A binder for this site on the OsmC family peroxiredoxin from Chloroflexota must cover a largely polar surface of strands and loops, where acidic side chains lie among histidines, an arginine and a few nonpolar groups. Burying polar groups strips them of water, a cost that new interactions must repay. All structures here are computed, and every judgment of binding rests on a predicted score for the interface, not on measurement.

Target sequence: MVLHIIDEQHVRLELDHEDGLAVDGSPFGPLQMLAASLALCTASVMEDYATTAQFHLHNLAIDLTWDYAEQPYRVGQMRMQLEIGPEVPASRQKALLRAAEHQCTVHNTLTNATQIHTTMEVVGAEQA

Starting nanobody: QVQLVESGGGLVQAGGSLRLSCAASGFIKSILSAWWYRQAPGKEREWVAAIYALSGNTWYADSVKGRFTISRDNAKNTVYLQMNSLKPEDTAVYYCNVKAKLEDGTLERYWGQGTQVTVSA

In silico complex, binder last:
Amino acid sequence: MVLHIIDEQHVRLELDHEDGLAVDGSPFGPLQMLAASLALCTASVMEDYATTAQFHLHNLAIDLTWDYAEQPYRVGQMRMQLEIGPEVPASRQKALLRAAEHQCTVHNTLTNATQIHTTMEVVGAEQA
Amino acid sequence: QVQLVESGGGLVQAGGSLRLSCAASGFIKSILSAWWYRQAPGKEREWVAAIYALSGNTWYADSVKGRFTISRDNAKNTVYLQMNSLKPEDTAVYYCNVKAKLEDGTLERYWGQGTQVTVSA
Repeated sequence: MVLHIIDEQHVRLELDHEDGLAVDGSPFGPLQMLAASLALCTASVMEDYATTAQFHLHNLAIDLTWDYAEQPYRVGQMRMQLEIGPEVPASRQKALLRAAEHQCTVHNTLTNATQIHTTMEVVGAEQA
Repeated sequence: QVQLVESGGGLVQAGGSLRLSCAASGFIKSILSAWWYRQAPGKEREWVAAIYALSGNTWYADSVKGRFTISRDNAKNTVYLQMNSLKPEDTAVYYCNVKAKLEDGTLERYWGQGTQVTVSA
């Protein structure tokens, strides 16, 4: 798969039948990595559904854009636009979208609260 | 506002060639993907070819594989369809469809008005 960095708030993932993820453009910073995680997870779930439903996705692309929110400053909204090809049977299109929305762990992580616990240690500090 | 202008259509004898162009105008930051469709009289619109503009990856309907080539020029915001070995059944209005990112951040898909291709026996 190839991830194109379109701009600071937009990434595009394209299926290219190669293993792994190639990144085209910059910056590939923390927020682009977050968006890439969602896009990659979504693509994987869609491919798994296609395999189970006995068809093959040839023409998958995902455009992911986002806006910021305040208090605290964060990603407040993500928008995902899916491009699928004519190989997807019309009778399967709704189920494919439902799989993309509901079976992705990254999607579920972003739409539910996650507890984060932080500790810090100073290496080599002498005791006072 | 985005406008797509198709050109290069016309009348050609069977076995001939035509090159269609689809020029996108407006405040376009980038074209992301493009499709060509066609519609013959009394038939449903059918997909012909697709290209991912950034990578150059392409796909074709079985009916045109080996005869048609989709390409793009990102600097000119233009998509092309080279049509070789044309047959009377290729007679149709050809439409381009482009997904574009605009300078204002808009991300949408746009249709052209179509260009007539007529292939005589």

Numbering is sequential along each chain and follows no antibody scheme. In the starting model, the nanobody's CDR1 loop meets target D7, R12 and E83, CDR2 covers target H4, E14 and N59 to A61, and CDR3 pairs basic residues with target D7, D63 and E83. Each variant is made from, and compared with, the working design, the best so far.

## Variant 1: N57R

The CDR2 replacement N57R gives a better predicted binder. The asparagine only grazes target D16, whereas arginine lies against it and hydrogen-bonds to target H17 and the L15 backbone. Its length and several donors probably reach partners that asparagine cannot. R57 enters the working design.

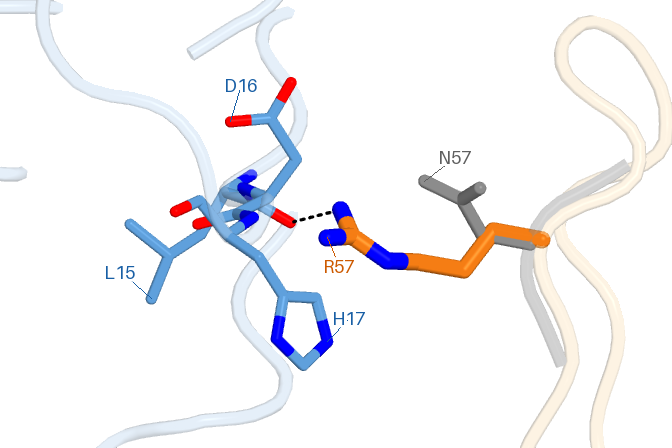
N57R beside target L15, D16 and H17, with the old side chain gray, the new one orange and target residues blue. These views use one predicted model apiece and draw its polar contacts as dashes; some don't hold up in repeat predictions, and the text doesn't count them.

## Variant 2: W59F

W59F, in CDR2, ranks far lower, so tryptophan stays. Both rings rest on target N59, but phenylalanine lacks the indole NH and loses the hydrogen bond to it. Binder Y52 also loses its bond to the target L60 backbone. In this setting, the two losses plausibly loosen CDR2.

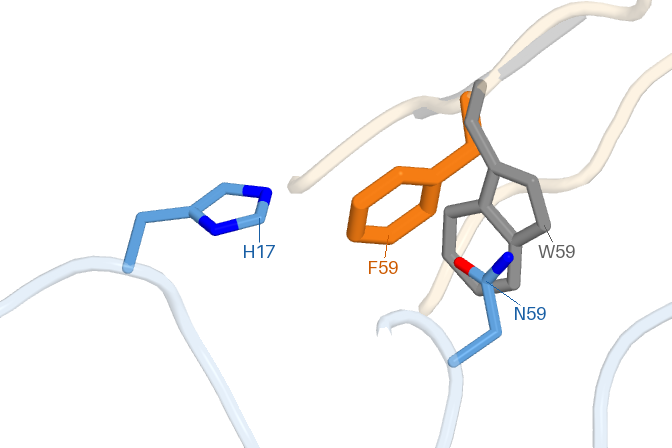
W59F near target H17 and N59.

## Variant 3: S33K, S55E, K99N

With S33K in CDR1, S55E in CDR2 and K99N in CDR3, the variant is far inferior by the score and is discarded. Previously, binder S33 hydrogen-bonds to target E83, binder K99 forms salt bridges with target D63 and E83, and binder S55 brushes target H4 and E14. The variant cannot be placed reliably, so lost charge pairing and repulsion from target E14 are only possible explanations.

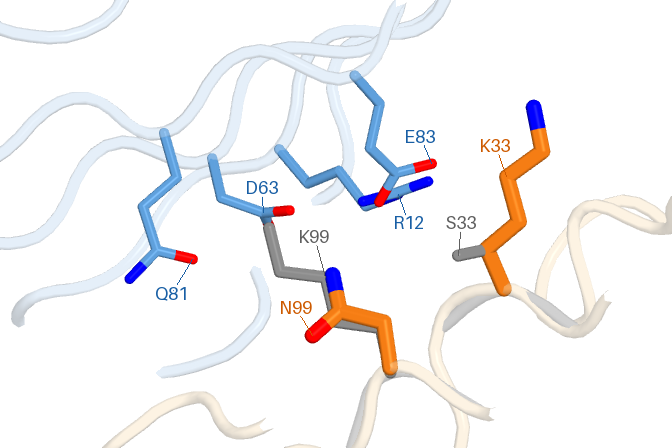
K99N and S33K laid onto the earlier design's pose, near target R12, D63, Q81 and E83.

## Variant 4: S33Y, Y52A, L107F

S33Y in CDR1, Y52A in CDR2 and L107F in CDR3 make a much poorer predicted binder, and none is kept. Alanine removes a tyrosine that covers target E14 and A61, while larger rings replace the serine at target E83 and the leucine against target H10, D63 and Q81. A cavity and crowding are both conceivable, but the modelled arrangement is too uncertain to tell.

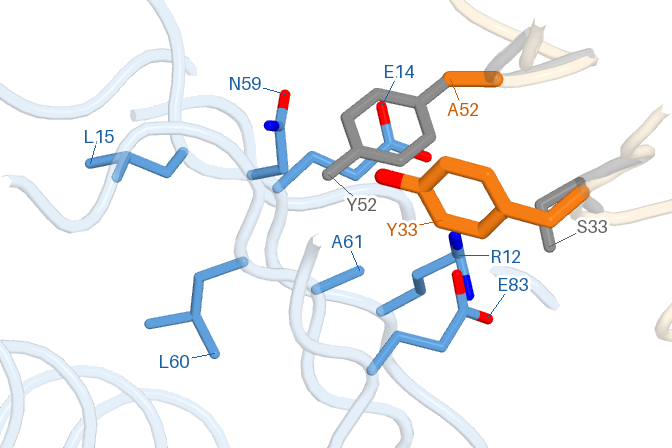
Y52A and S33Y superimposed on the earlier design's pose, near target E14, A61 and E83.

## Variant 5: L32F, Y52T, R57N

Combining L32F in CDR1 with Y52T and R57N in CDR2 is computed to be strongly unfavorable, leaving the working design unchanged. The replacements enlarge the residue against target I6 and R12, remove the ring over target E14 and A61, and undo the earlier arginine gain. No dependable binding geometry emerges, and their effects cannot be separated.

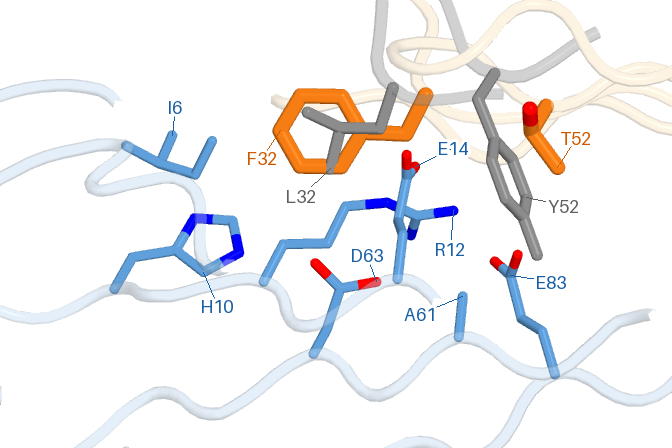
Y52T and L32F near target I6, R12, E14 and A61.

## Variant 6: L32I, Y52W

L32I in CDR1 with Y52W in CDR2 ranks higher, and both are carried forward. Isoleucine keeps leucine's contacts with target I6 and R12. Tryptophan gives up the hydrogen bond to the target L60 backbone but extends the packing from target E14 and A61 to L15, N59 and L60. Binder L54 also reaches target I6. The broader ring may explain the gain, although neither replacement is tested alone.

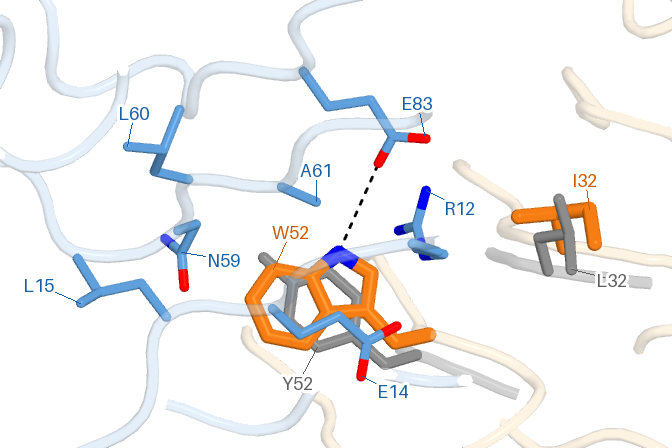
Y52W and L32I near target R12, E14, L15 and N59 to A61.

## Variant 7: R57S, L107F

R57S in CDR2 with L107F in CDR3 is far inferior by the score and is dropped. Arginine rests on target D16, whereas serine finds no lasting partner. Phenylalanine adds target T65 to leucine's contacts, but the hydrogen bond from its backbone to target Q81 is gone. Lost reach, a shifted CDR3 backbone or both could be responsible.

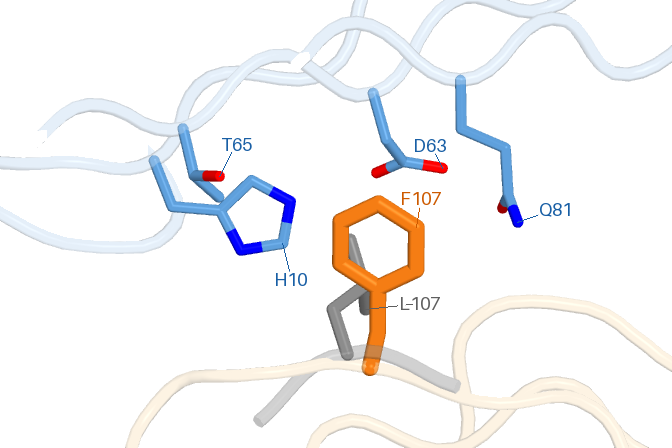
L107F among target H10, D63, T65 and Q81.

## Variant 8: W52R

On its own, W52R in CDR2 yields a much poorer predicted binder. Arginine hydrogen-bonds to the backbone of target L15, N59 and L60, yet retains packing only with target E14 and brings a positive charge near target R12. Binder L54 also leaves target I6. The new bonds apparently cannot offset repulsion and lost aromatic coverage, and W52 remains.

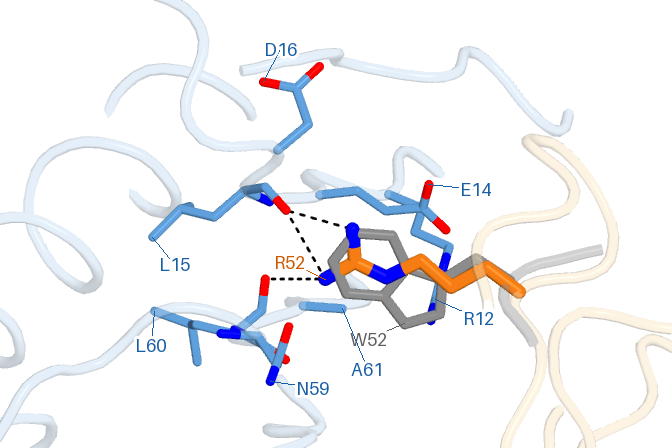
W52R near target R12, E14, L15, N59 and L60.

## Variant 9: W52R, W59Y, K99H

W52R and W59Y in CDR2, together with K99H in CDR3, rank far lower and are not adopted. Binder R52 now forms a salt bridge with target E83 but still approaches target R12. Tyrosine preserves tryptophan's contact with target N59. Histidine, usually neutral, keeps lysine's hydrogen bond to target Q81 but neither salt bridge. The contacts suggest binder positions 52 and 99 as the likelier causes.

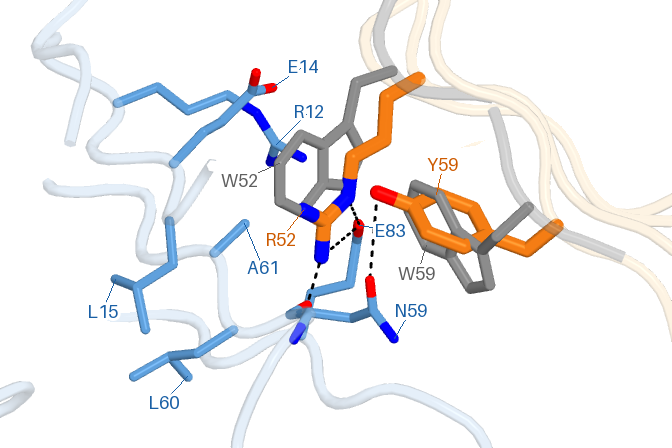
W52R and W59Y near target R12, E14, N59 and E83.

## Variant 10: I32D, L107Q

I32D in CDR1 with L107Q in CDR3 is computed to be highly unfavorable and is set aside. Polar groups replace the hydrocarbon lying against target I6 and R12 and against target H10, D63 and Q81. They may be costly to bury, but without a trustworthy pose their contacts are unknown.

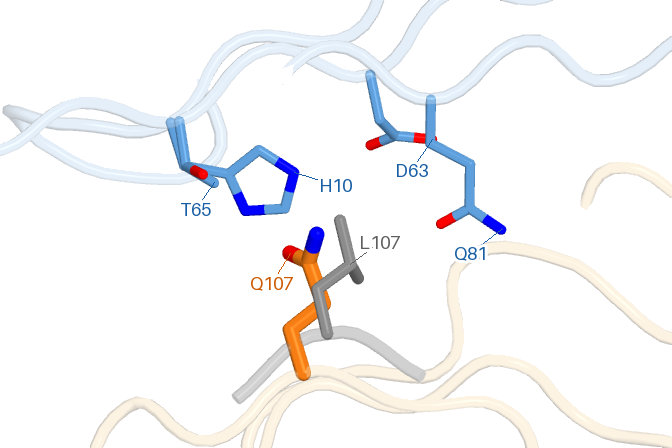
L107Q among target H10, D63, T65 and Q81.

## Variant 11: L54S

The CDR2 replacement L54S is inferior by the score, so leucine is retained. Leucine spans target H4 and I6, whereas serine touches only the histidine, and binder W52 loses contact with target L15. The longer nonpolar side chain probably covers this patch more fully.

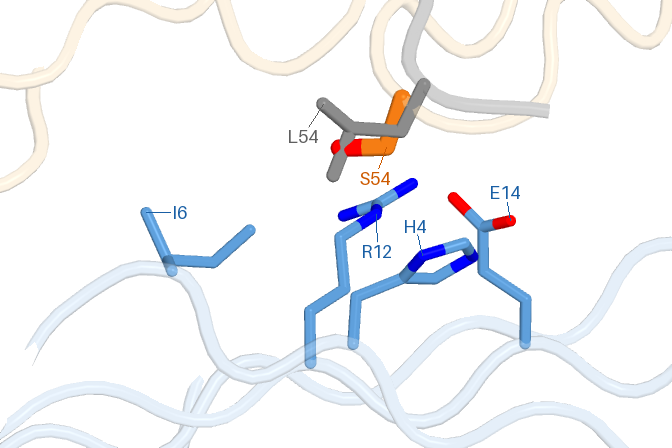
L54S near target H4, I6, R12 and E14.

## Variant 12: S33P, L54E

S33P in CDR1 with L54E in CDR2 ranks far lower, and the working design stands. Proline lacks the hydroxyl that suits target E83 and constrains the backbone, while glutamate puts a charge where leucine meets target H4 and I6. Either could matter, but the model settles on no reliable orientation.

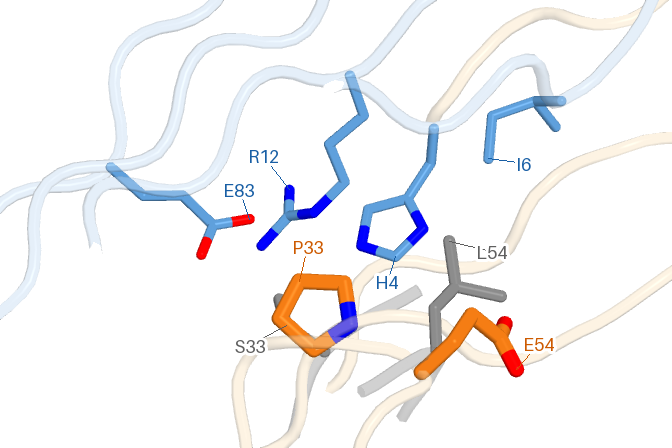
L54E and S33P laid onto the earlier design's pose, near target H4, I6, R12 and E83.

## Variant 13: I32L, S33K

The CDR1 pair I32L and S33K gives a much poorer predicted binder and is rejected. Leucine keeps the contacts with target I6 and R12, and lysine turns serine's hydrogen bond to target E83 into a salt bridge. However, binder R109 loses its own bridge to that glutamate, and binder W47 and L54 leave target P86 and I6, respectively. Despite added packing by binder K29 and K101, the new lysine may displace more than it contributes.

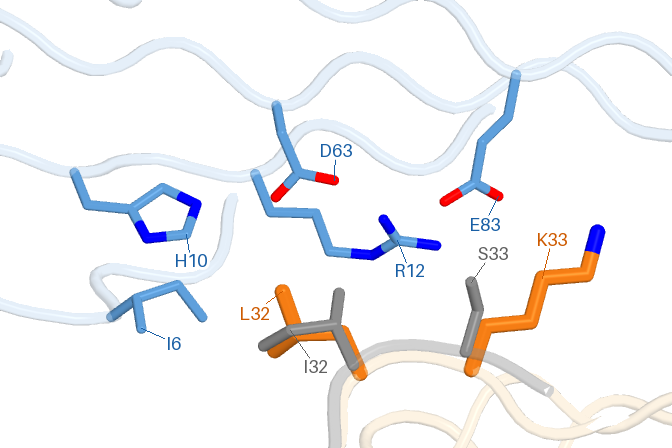
I32L and S33K near target I6, R12 and E83.

## Variant 14: K99S, K101N

K99S with K101N, both in CDR3, is far inferior by the score, and the lysines stay. Serine still hydrogen-bonds to target Q81, and asparagine touches target I6, but the lysines' salt bridges to target D7, D63 and E83 disappear. So do the hydrogen bonds from binder K101 to target H10 and from the binder L107 backbone to target Q81. This acidic surface appears to need long, positive partners.

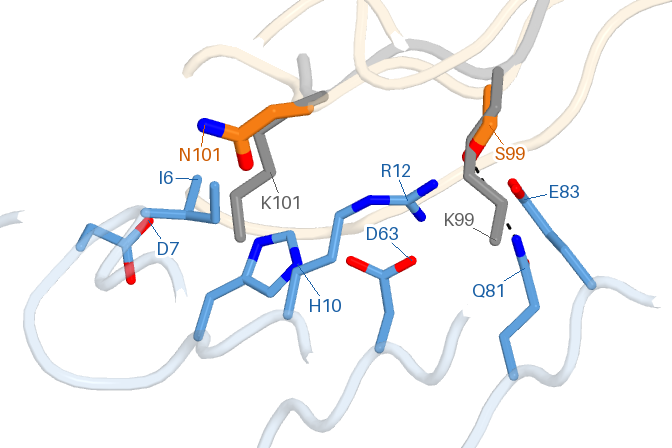
K99S and K101N near target D7, H10, D63, Q81 and E83.

## Variant 15: W59F, K101R, G105R

W59F in CDR2 with K101R and G105R in CDR3 is superior by the score, and all three are kept. Binder R101 preserves lysine's bonds to target D7 and H10 while adding packing against target I6 and H10. Binder R105 lies against target Q9 and hydrogen-bonds to it, where glycine has no stable contact. Binder F59 touches target P86 as well as N59. Elsewhere, binder I32, R57 and L107 gain contacts, while binder W52 leaves target L15.

Although W59F alone ranks far lower in variant 2, both hydrogen bonds lost there are already absent from the working design here. Phenylalanine may therefore cost less, or the arginines may compensate for it.

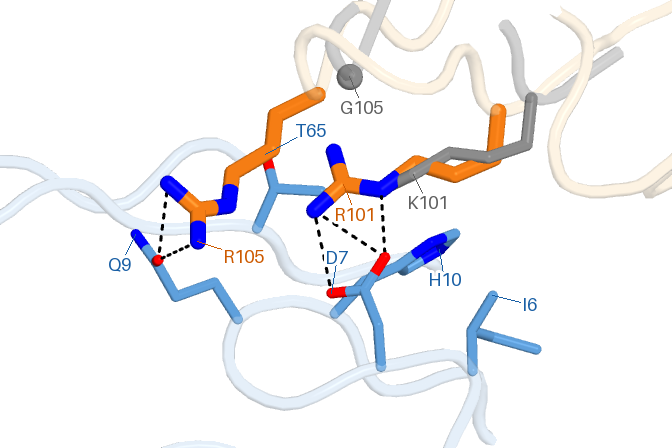
K101R and G105R near target I6, D7, Q9 and H10.

## The resulting design

Variant 15 is the best overall and a far better predicted binder than the start. It carries L32I, Y52W, N57R, W59F, K101R and G105R.

Final sequence: QVQLVESGGGLVQAGGSLRLSCAASGFIKSIISAWWYRQAPGKEREWVAAIWALSGRTFYADSVKGRFTISRDNAKNTVYLQMNSLKPEDTAVYYCNVKARLEDRTLERYWGQGTQVTVSA

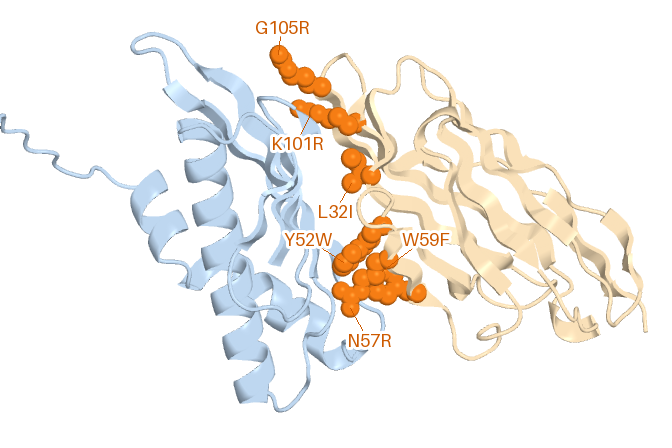
The final complex, with the target pale blue, the binder pale orange and side chains that differ from the start as orange spheres.

The predictions favor a basic CDR3, with binder K99, R101 and R109 pairing with the target's acidic D7, D63 and E83, and binder R105 reaching target Q9. In CDR2 they favor a broad aromatic ring at 52 over target E14 and N59 to A61, and a long hydrogen-bond donor at 57. The preferred ring at binder position 59 may depend on its surroundings. Aliphatic residues at binder positions 32, 54 and 107 cover the strands, and a small hydroxyl at 33 serves target E83.

They disfavor arginine at binder position 52, near target R12, and serine at binder position 54. On the less direct evidence of combined replacements, they also disfavor neutralizing the binder's CDR3 lysines, putting bulk or proline at 33, and making its aliphatic positions polar. An added hydrogen bond or salt bridge appears to help little when it displaces established packing.